# Reshaping a minibinder against a Colletotrichum lectin domain

The target was a ricin B lectin domain-containing protein from the Colletotrichum orbiculare species complex. Its binding site was mostly loops, with a short helical stretch and a little strand.

Target sequence: MHFSSVLLAAAALAFSAEATPTGSRRSDPHVLDFRIWSDANCGVGGNNQGNLGVTTITQSQTGVCRPSFSSNPEDLPHVRGIYLNRLTSGCTMTAYTSSGCQGAGTSVGVQQCAEPADSRSIWVSYRVDCPSA

Starting binder, 68 residues: SIREEFFARYPDLRIPYQIAAMLYDFYRSKGLSPEEAIRRARELLRKKLGVSEEGLEAIVRLIRRLTQ

Computed backbone of the complex, before any changes:
């Protein structure tokens, strides 16, 4: 008798339970990630020049104006490029050169470098909007 | 509006002001007092954008008017 197999079946049931998505993933999934750049070409030629870091947004962080692109204030005056890596179907990302998501926004395309229309401007604020879960 | 009067008087300060307002909001969101947020935003404008002392004073006055 191989109750070791029964014990492995209990471990397999634990693996089956682990295969079930966790409540945190169902309740607050990631909806996008983007990288910000100090140049408008989002790292020209594939080098890492001007990389200011990546941000991931979850469902609970949507539907509101986010007032800045970085937690590092030294980088905020230099946010010239946004590269949106991926975006959950039905979600949108809108970027603004104004504070507080005021005025006209720019839709940020997936796997495209978004740059301000005015070369003297920077990206200041943004919002992510998704259908309700 | 107060902003549009400012931009008419100081047309070269539109973009520097927008950056300062964003920095002010950033520092306020971190719990800094209005005056500490202004001080830090002013310093970053000077250091990173090279805004003149006259321009810095004008922007600070506008931020105070709009937030008080």

The starting binder presented mainly its second helix, which lay across target P73, L76, P77, I122 and V124, a largely nonpolar patch bordered by serines. Lysines on its third helix paired with target E74. All structures and binding outcomes here were computed, not measured.

## 1. R61K

For the binder carrying R61K, predicted association was on par with the starting design. Neither arginine nor lysine held a contact with the target from this spot on the fourth helix, and the swap preserved the positive charge. R61 stayed.

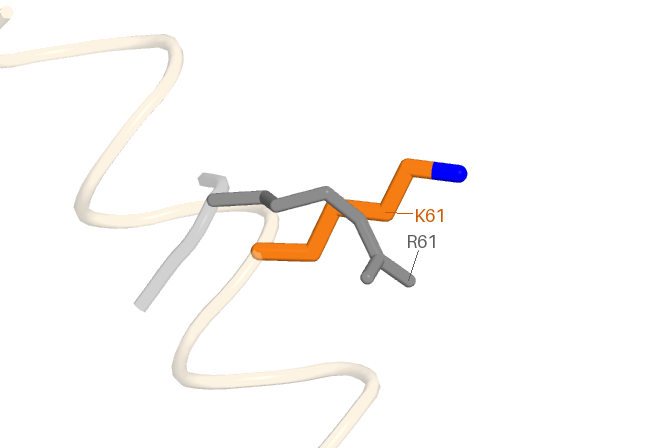
R61K, with no target residue close enough to draw; close-ups show the old side chain in gray, the new one in orange and target residues in blue. Only one of the repeated predictions is pictured each time, with dashes for its possible hydrogen bonds; the discussion ignores those that don't recur across predictions.

## 2. I15S

Versus the starting design, the I15S variant was predicted to be the stronger binder. Isoleucine, on the second helix, had rested against target R120 and S121; serine instead hydrogen-bonded to the R120 backbone. Binder Q18 also settled against target S98 and hydrogen-bonded to S99, so removing the branched side chain may have let the helix seat better. The swap was kept.

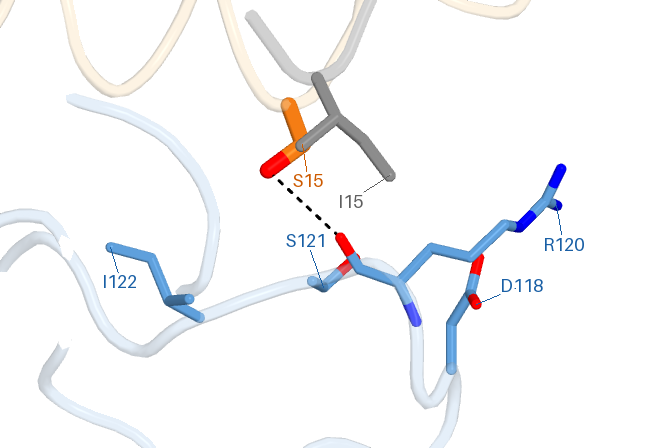
I15S near target D118, R120, S121 and I122.

## 3. I2A

The computed binding call for I2A was a gain, and the swap was carried forward. Neither residue at this first-helix position engaged the target consistently, so the contacts did not explain the result. Alanine favors helices, and an effect on the binder's own fold was possible.

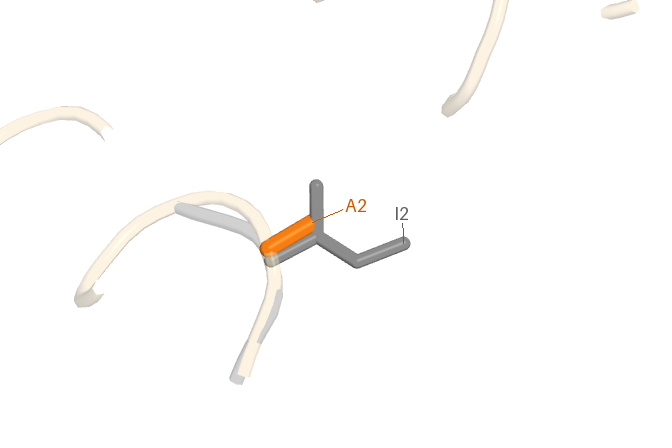
I2A, with no target residue close enough to draw.

## 4. L44E

With L44E, predicted affinity fell far below that of the best design so far. Leucine had reached from the third helix to target P73 and P77, whereas the variant could not be placed reliably. A carboxylate was probably a poor partner for proline rings, particularly with the acidic target E74 nearby. L44 stayed.

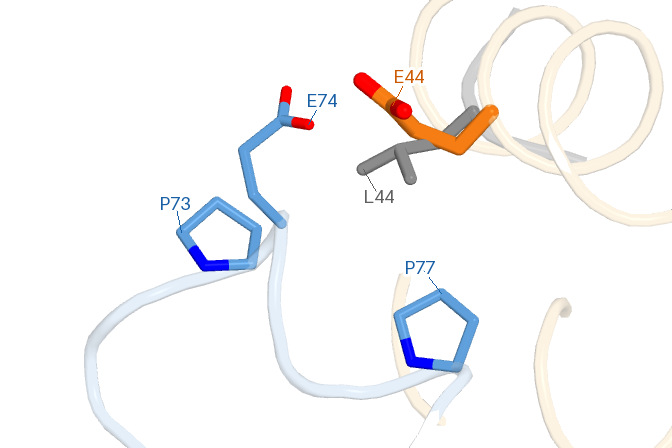
L44E laid onto the earlier design's pose, near target P73, E74 and P77.

## 5. R3S and F26L

For the binder carrying R3S and F26L, predicted association was strongly disfavored relative to the best design so far. Binder R3 had only grazed target Q102, while F26, on the second helix, had covered S71, P73 and L76. No dependable complex emerged. Losing the broad aromatic ring seemed the likelier cause, but the swaps were never separated, and both were dropped.

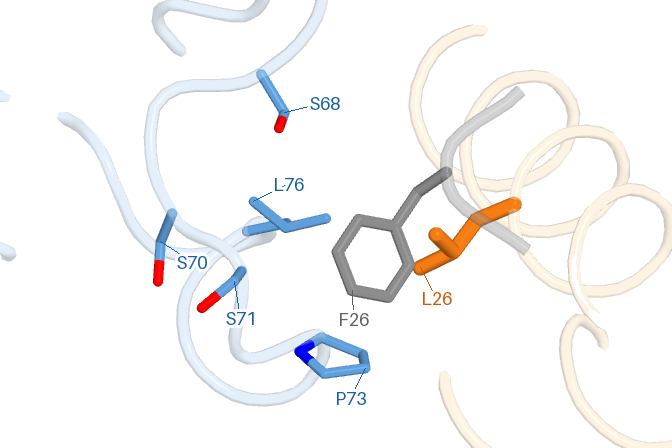
F26L near target S68, S70, S71, P73 and L76.

## 6. S15M

Versus the best design so far, the S15M variant was predicted to bind more strongly. Serine's hydrogen bond to the target R120 backbone gave way to methionine lying against T97 and S121. Being flexible and unbranched, methionine could plausibly add contact area while avoiding whatever crowding the original isoleucine had caused. M15 was kept.

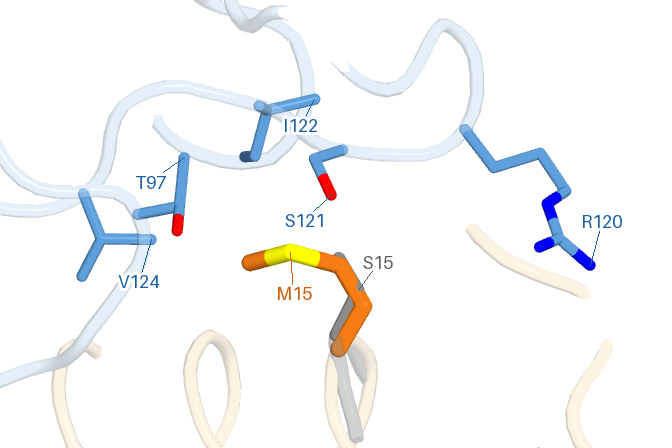
S15M among target T97, R120, S121, I122 and V124.

## 7. I19T

The computed binding call for I19T was a large loss. Isoleucine, on the second helix, had sat against target P77 and I122, and with threonine the binder's placement became uncertain. Threonine kept the branching but was shorter and brought a hydroxyl to a nonpolar surface, probably with nothing to replace its bonds to water. I19 stayed.

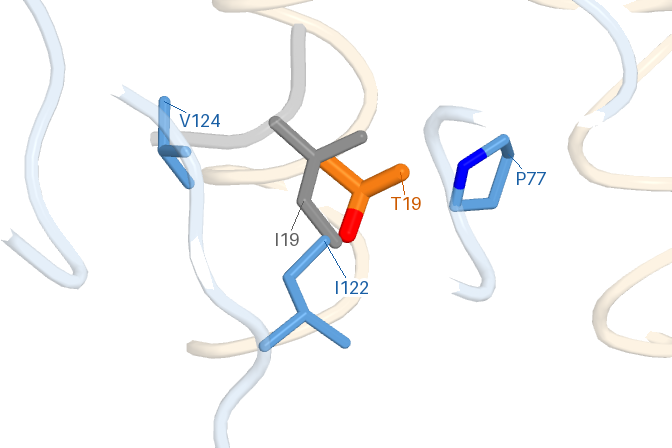
I19T near target P77, I122 and V124.

## 8. K47M

With K47M, modelled affinity roughly matched the best design so far. The third-helix lysine had formed a salt bridge with target E74; methionine made no lasting contact, and binder K48 slipped off target P77. The bridge was apparently worth little, as is common for exposed charge pairs, or neighboring K48 sufficed. The swap was not adopted.

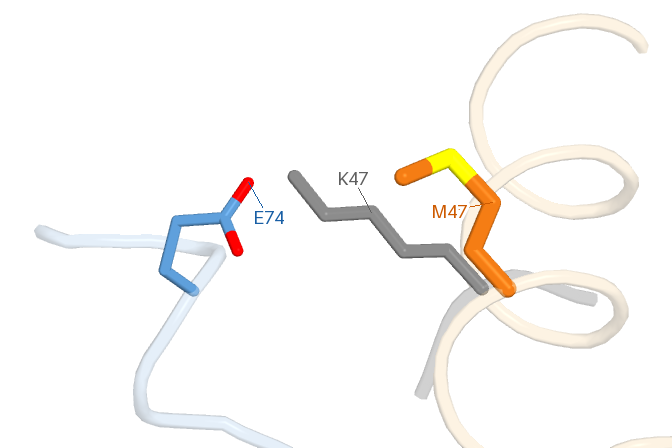
K47M near target E74.

## 9. L23R

For the binder carrying L23R, predicted association was heavily disfavored. Leucine on the second helix had met target L76, a simple hydrophobic pairing, and the arginine variant found no convincing binding position. A long, charged side chain was probably hard both to fit and to desolvate there. L23 stayed.

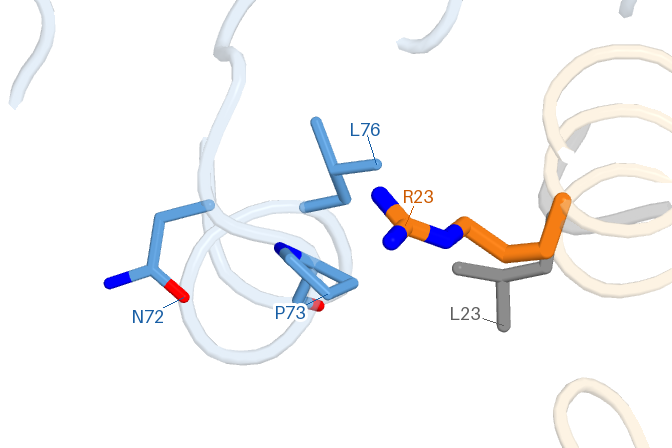
L23R laid onto the earlier design's pose, near target N72, P73 and L76.

## 10. P16K and L44M

Versus the best design so far, the variant with P16K and L44M was predicted to be the stronger binder, and both swaps were kept. Position 16 made no sustained target contact with either residue. M44 retained leucine's contacts with target P73 and P77 and also reached E74. Binder M15 gained target I122, while K47 lost its salt bridge and K48 left target P77 and H78.

Methionine may have fitted the prolines better, or removing a proline may have relaxed the second helix. Neither swap was tested alone.

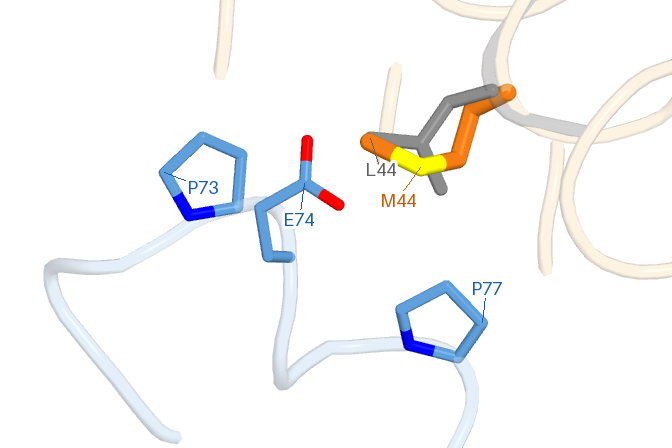
L44M against target P73, E74 and P77.

## 11. M15G and Y27L

The computed binding call for M15G with Y27L was a large loss. Binder M15 had contacted target S121 and I122, and Y27 had leaned on P73; the variant could not be positioned with any certainty. Glycine removed a side chain and may have loosened the helix, while leucine lacked an aromatic face to offer the proline. Either could have been responsible, and both were dropped.

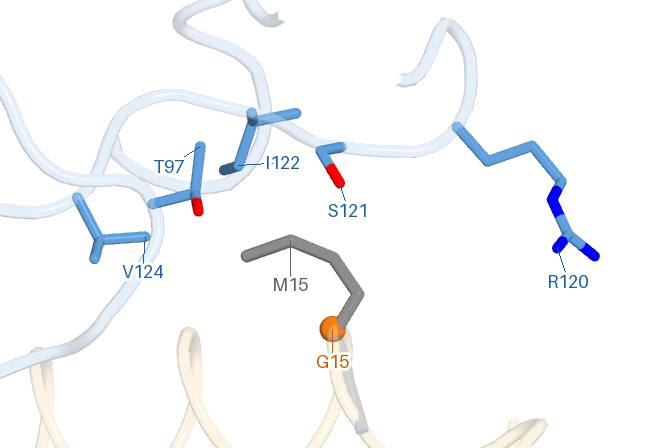
M15G laid onto the earlier design's pose, near target T97, R120, S121, I122 and V124.

## 12. I19V

With I19V, predicted affinity decreased relative to the best design so far. Valine still touched target P77 and I122, but binder M15 lost I122. Binder K47 regained its bridge to E74 and K48 returned to P77 and H78, without making up the difference. Valine, a carbon shorter, probably underfilled the space, though its nonpolar character may explain why it cost less than threonine had. I19 stayed.

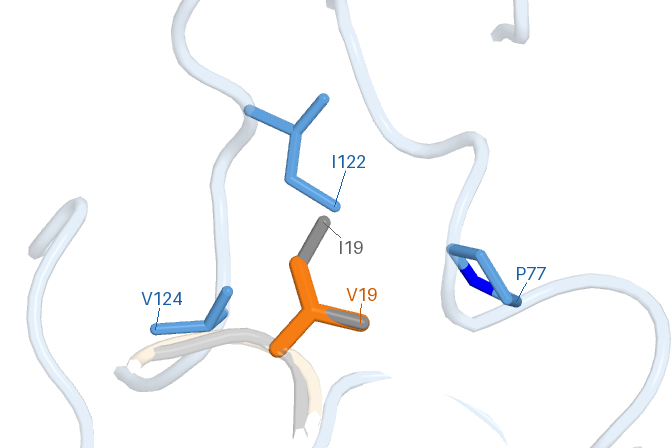
I19V against target P77, I122 and V124.

## 13. Q18R

For the binder carrying Q18R, predicted association was strongly disfavored. Glutamine on the second helix had touched target S98 and hydrogen-bonded to both the backbone and side chain of S99. Arginine kept the S98 contact and hydrogen-bonded there, but gave up S99, and binder M22 lost target S68. Longer, and with a side chain that donates but does not accept hydrogen bonds, it seemed ill matched to this loop. Q18 stayed.

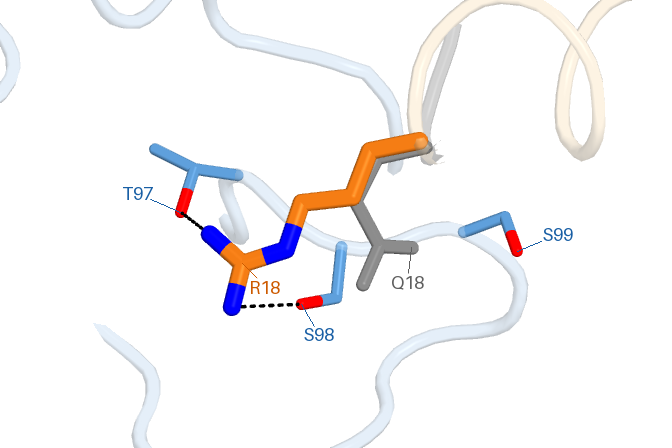
Q18R beside target T97, S98 and S99.

## 14. I19Y

Versus the best design so far, the I19Y variant was predicted to be a far weaker binder. Tyrosine kept target P77 but lost I122. Binder Q18 also lost S98 and its bond to the S99 backbone, and R3 lost a hydrogen bond to target Q102. Such scattered losses suggested that the ring was too bulky and shifted the binder. The swap was dropped.

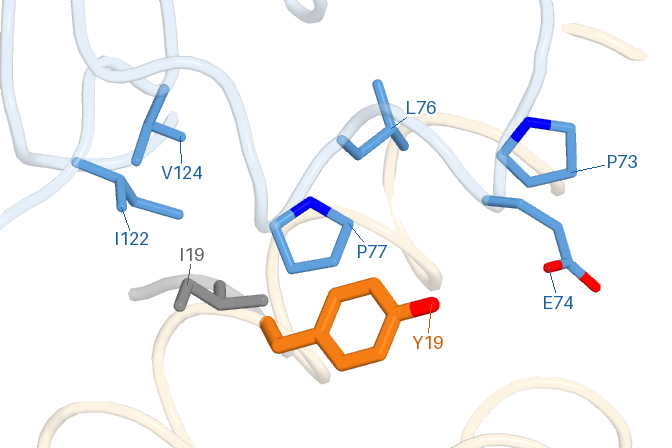
I19Y among target P73, E74, L76, P77, I122 and V124.

## 15. M22L

The computed binding call for M22L was a large loss. On the second helix, leucine preserved methionine's contacts with target L76 and V124 but no longer reached S68. Binder M15 traded target I122 for R120, Q18 left S98, and R3 lost its bond to Q102. Hydrophobicity alone was apparently insufficient, and methionine's slender reach probably mattered. M22 stayed.

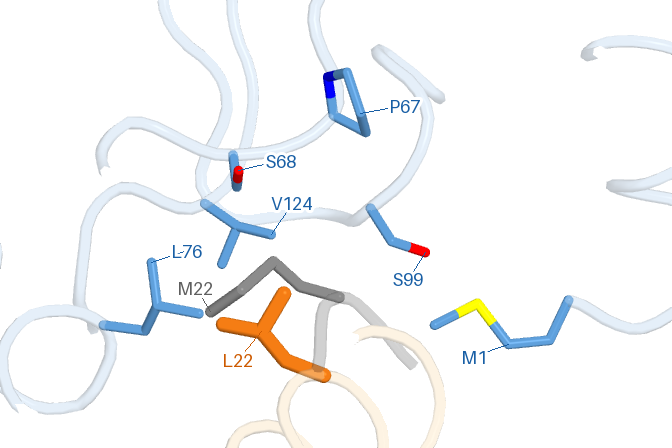
M22L near target P67, S68, L76, S99 and V124.

## 16. Q18E

With Q18E, modelled affinity about matched the best design so far. Glutamate reproduced glutamine's contact with target S98 and its hydrogen bonds to S99, although binder R3 lost its bond to Q102. Alongside the arginine result, this suggested that the loop suited a hydrogen-bond acceptor of this length, charged or not. Q18 was retained.

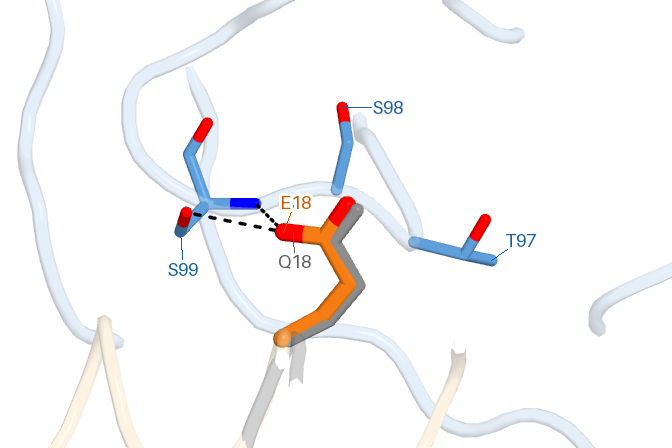
Q18E beside target T97, S98 and S99.

## 17. K48A

For the binder carrying K48A, predicted association was on par with the best design so far. The third-helix lysine had formed a salt bridge with target E74, whereas alanine merely brushed P77 and H78. Binder K47 took over the bridge, suggesting that the lysines could stand in for each other. The swap was not adopted.

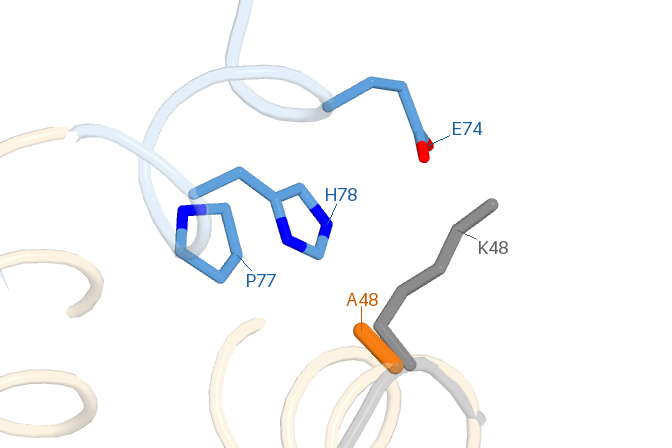
K48A near target E74, P77 and H78.

## The final design

The best overall was design 10, which carried I2A, I15M, P16K and L44M relative to the start. It was predicted to bind far better than the starting binder, with a confidently modelled interface.

Final sequence: SAREEFFARYPDLRMKYQIAAMLYDFYRSKGLSPEEAIRRAREMLRKKLGVSEEGLEAIVRLIRRLTQ

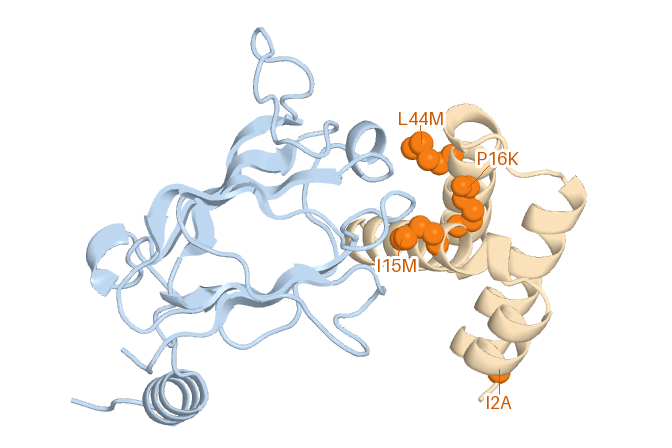
The final complex, with the target in pale blue, the binder in pale orange and side chains that differ from the start as orange spheres.

## What the target wanted from a binder

The predictions favored a closely fitted, nonpolar face on the binder's second helix. Isoleucine suited position 19 against target P77 and I122, methionine suited 22 across S68, L76 and V124, and leucine suited 23 against L76. Binder F26 and Y27 added aromatic cover around target P73, though each was changed only alongside another swap. From the third helix, leucine or methionine at 44 met target P73 and P77, with L49 also touching P77.

Toward the edge, the predictions favored methionine at binder position 15, near target S121 and I122, and glutamine or glutamate at 18 for hydrogen bonding to S99. Either K47 or K48 could be replaced with little predicted effect, but removing both was untested. Away from the interface, alanine at 2 was favored for unclear reasons, and K16 was never judged apart from M44.

The swaps to avoid, by these predictions, put charge on the nonpolar patch (L23R, L44E), made position 19 smaller, more polar or bulkier, placed a branched leucine at 22, or brought arginine to 18.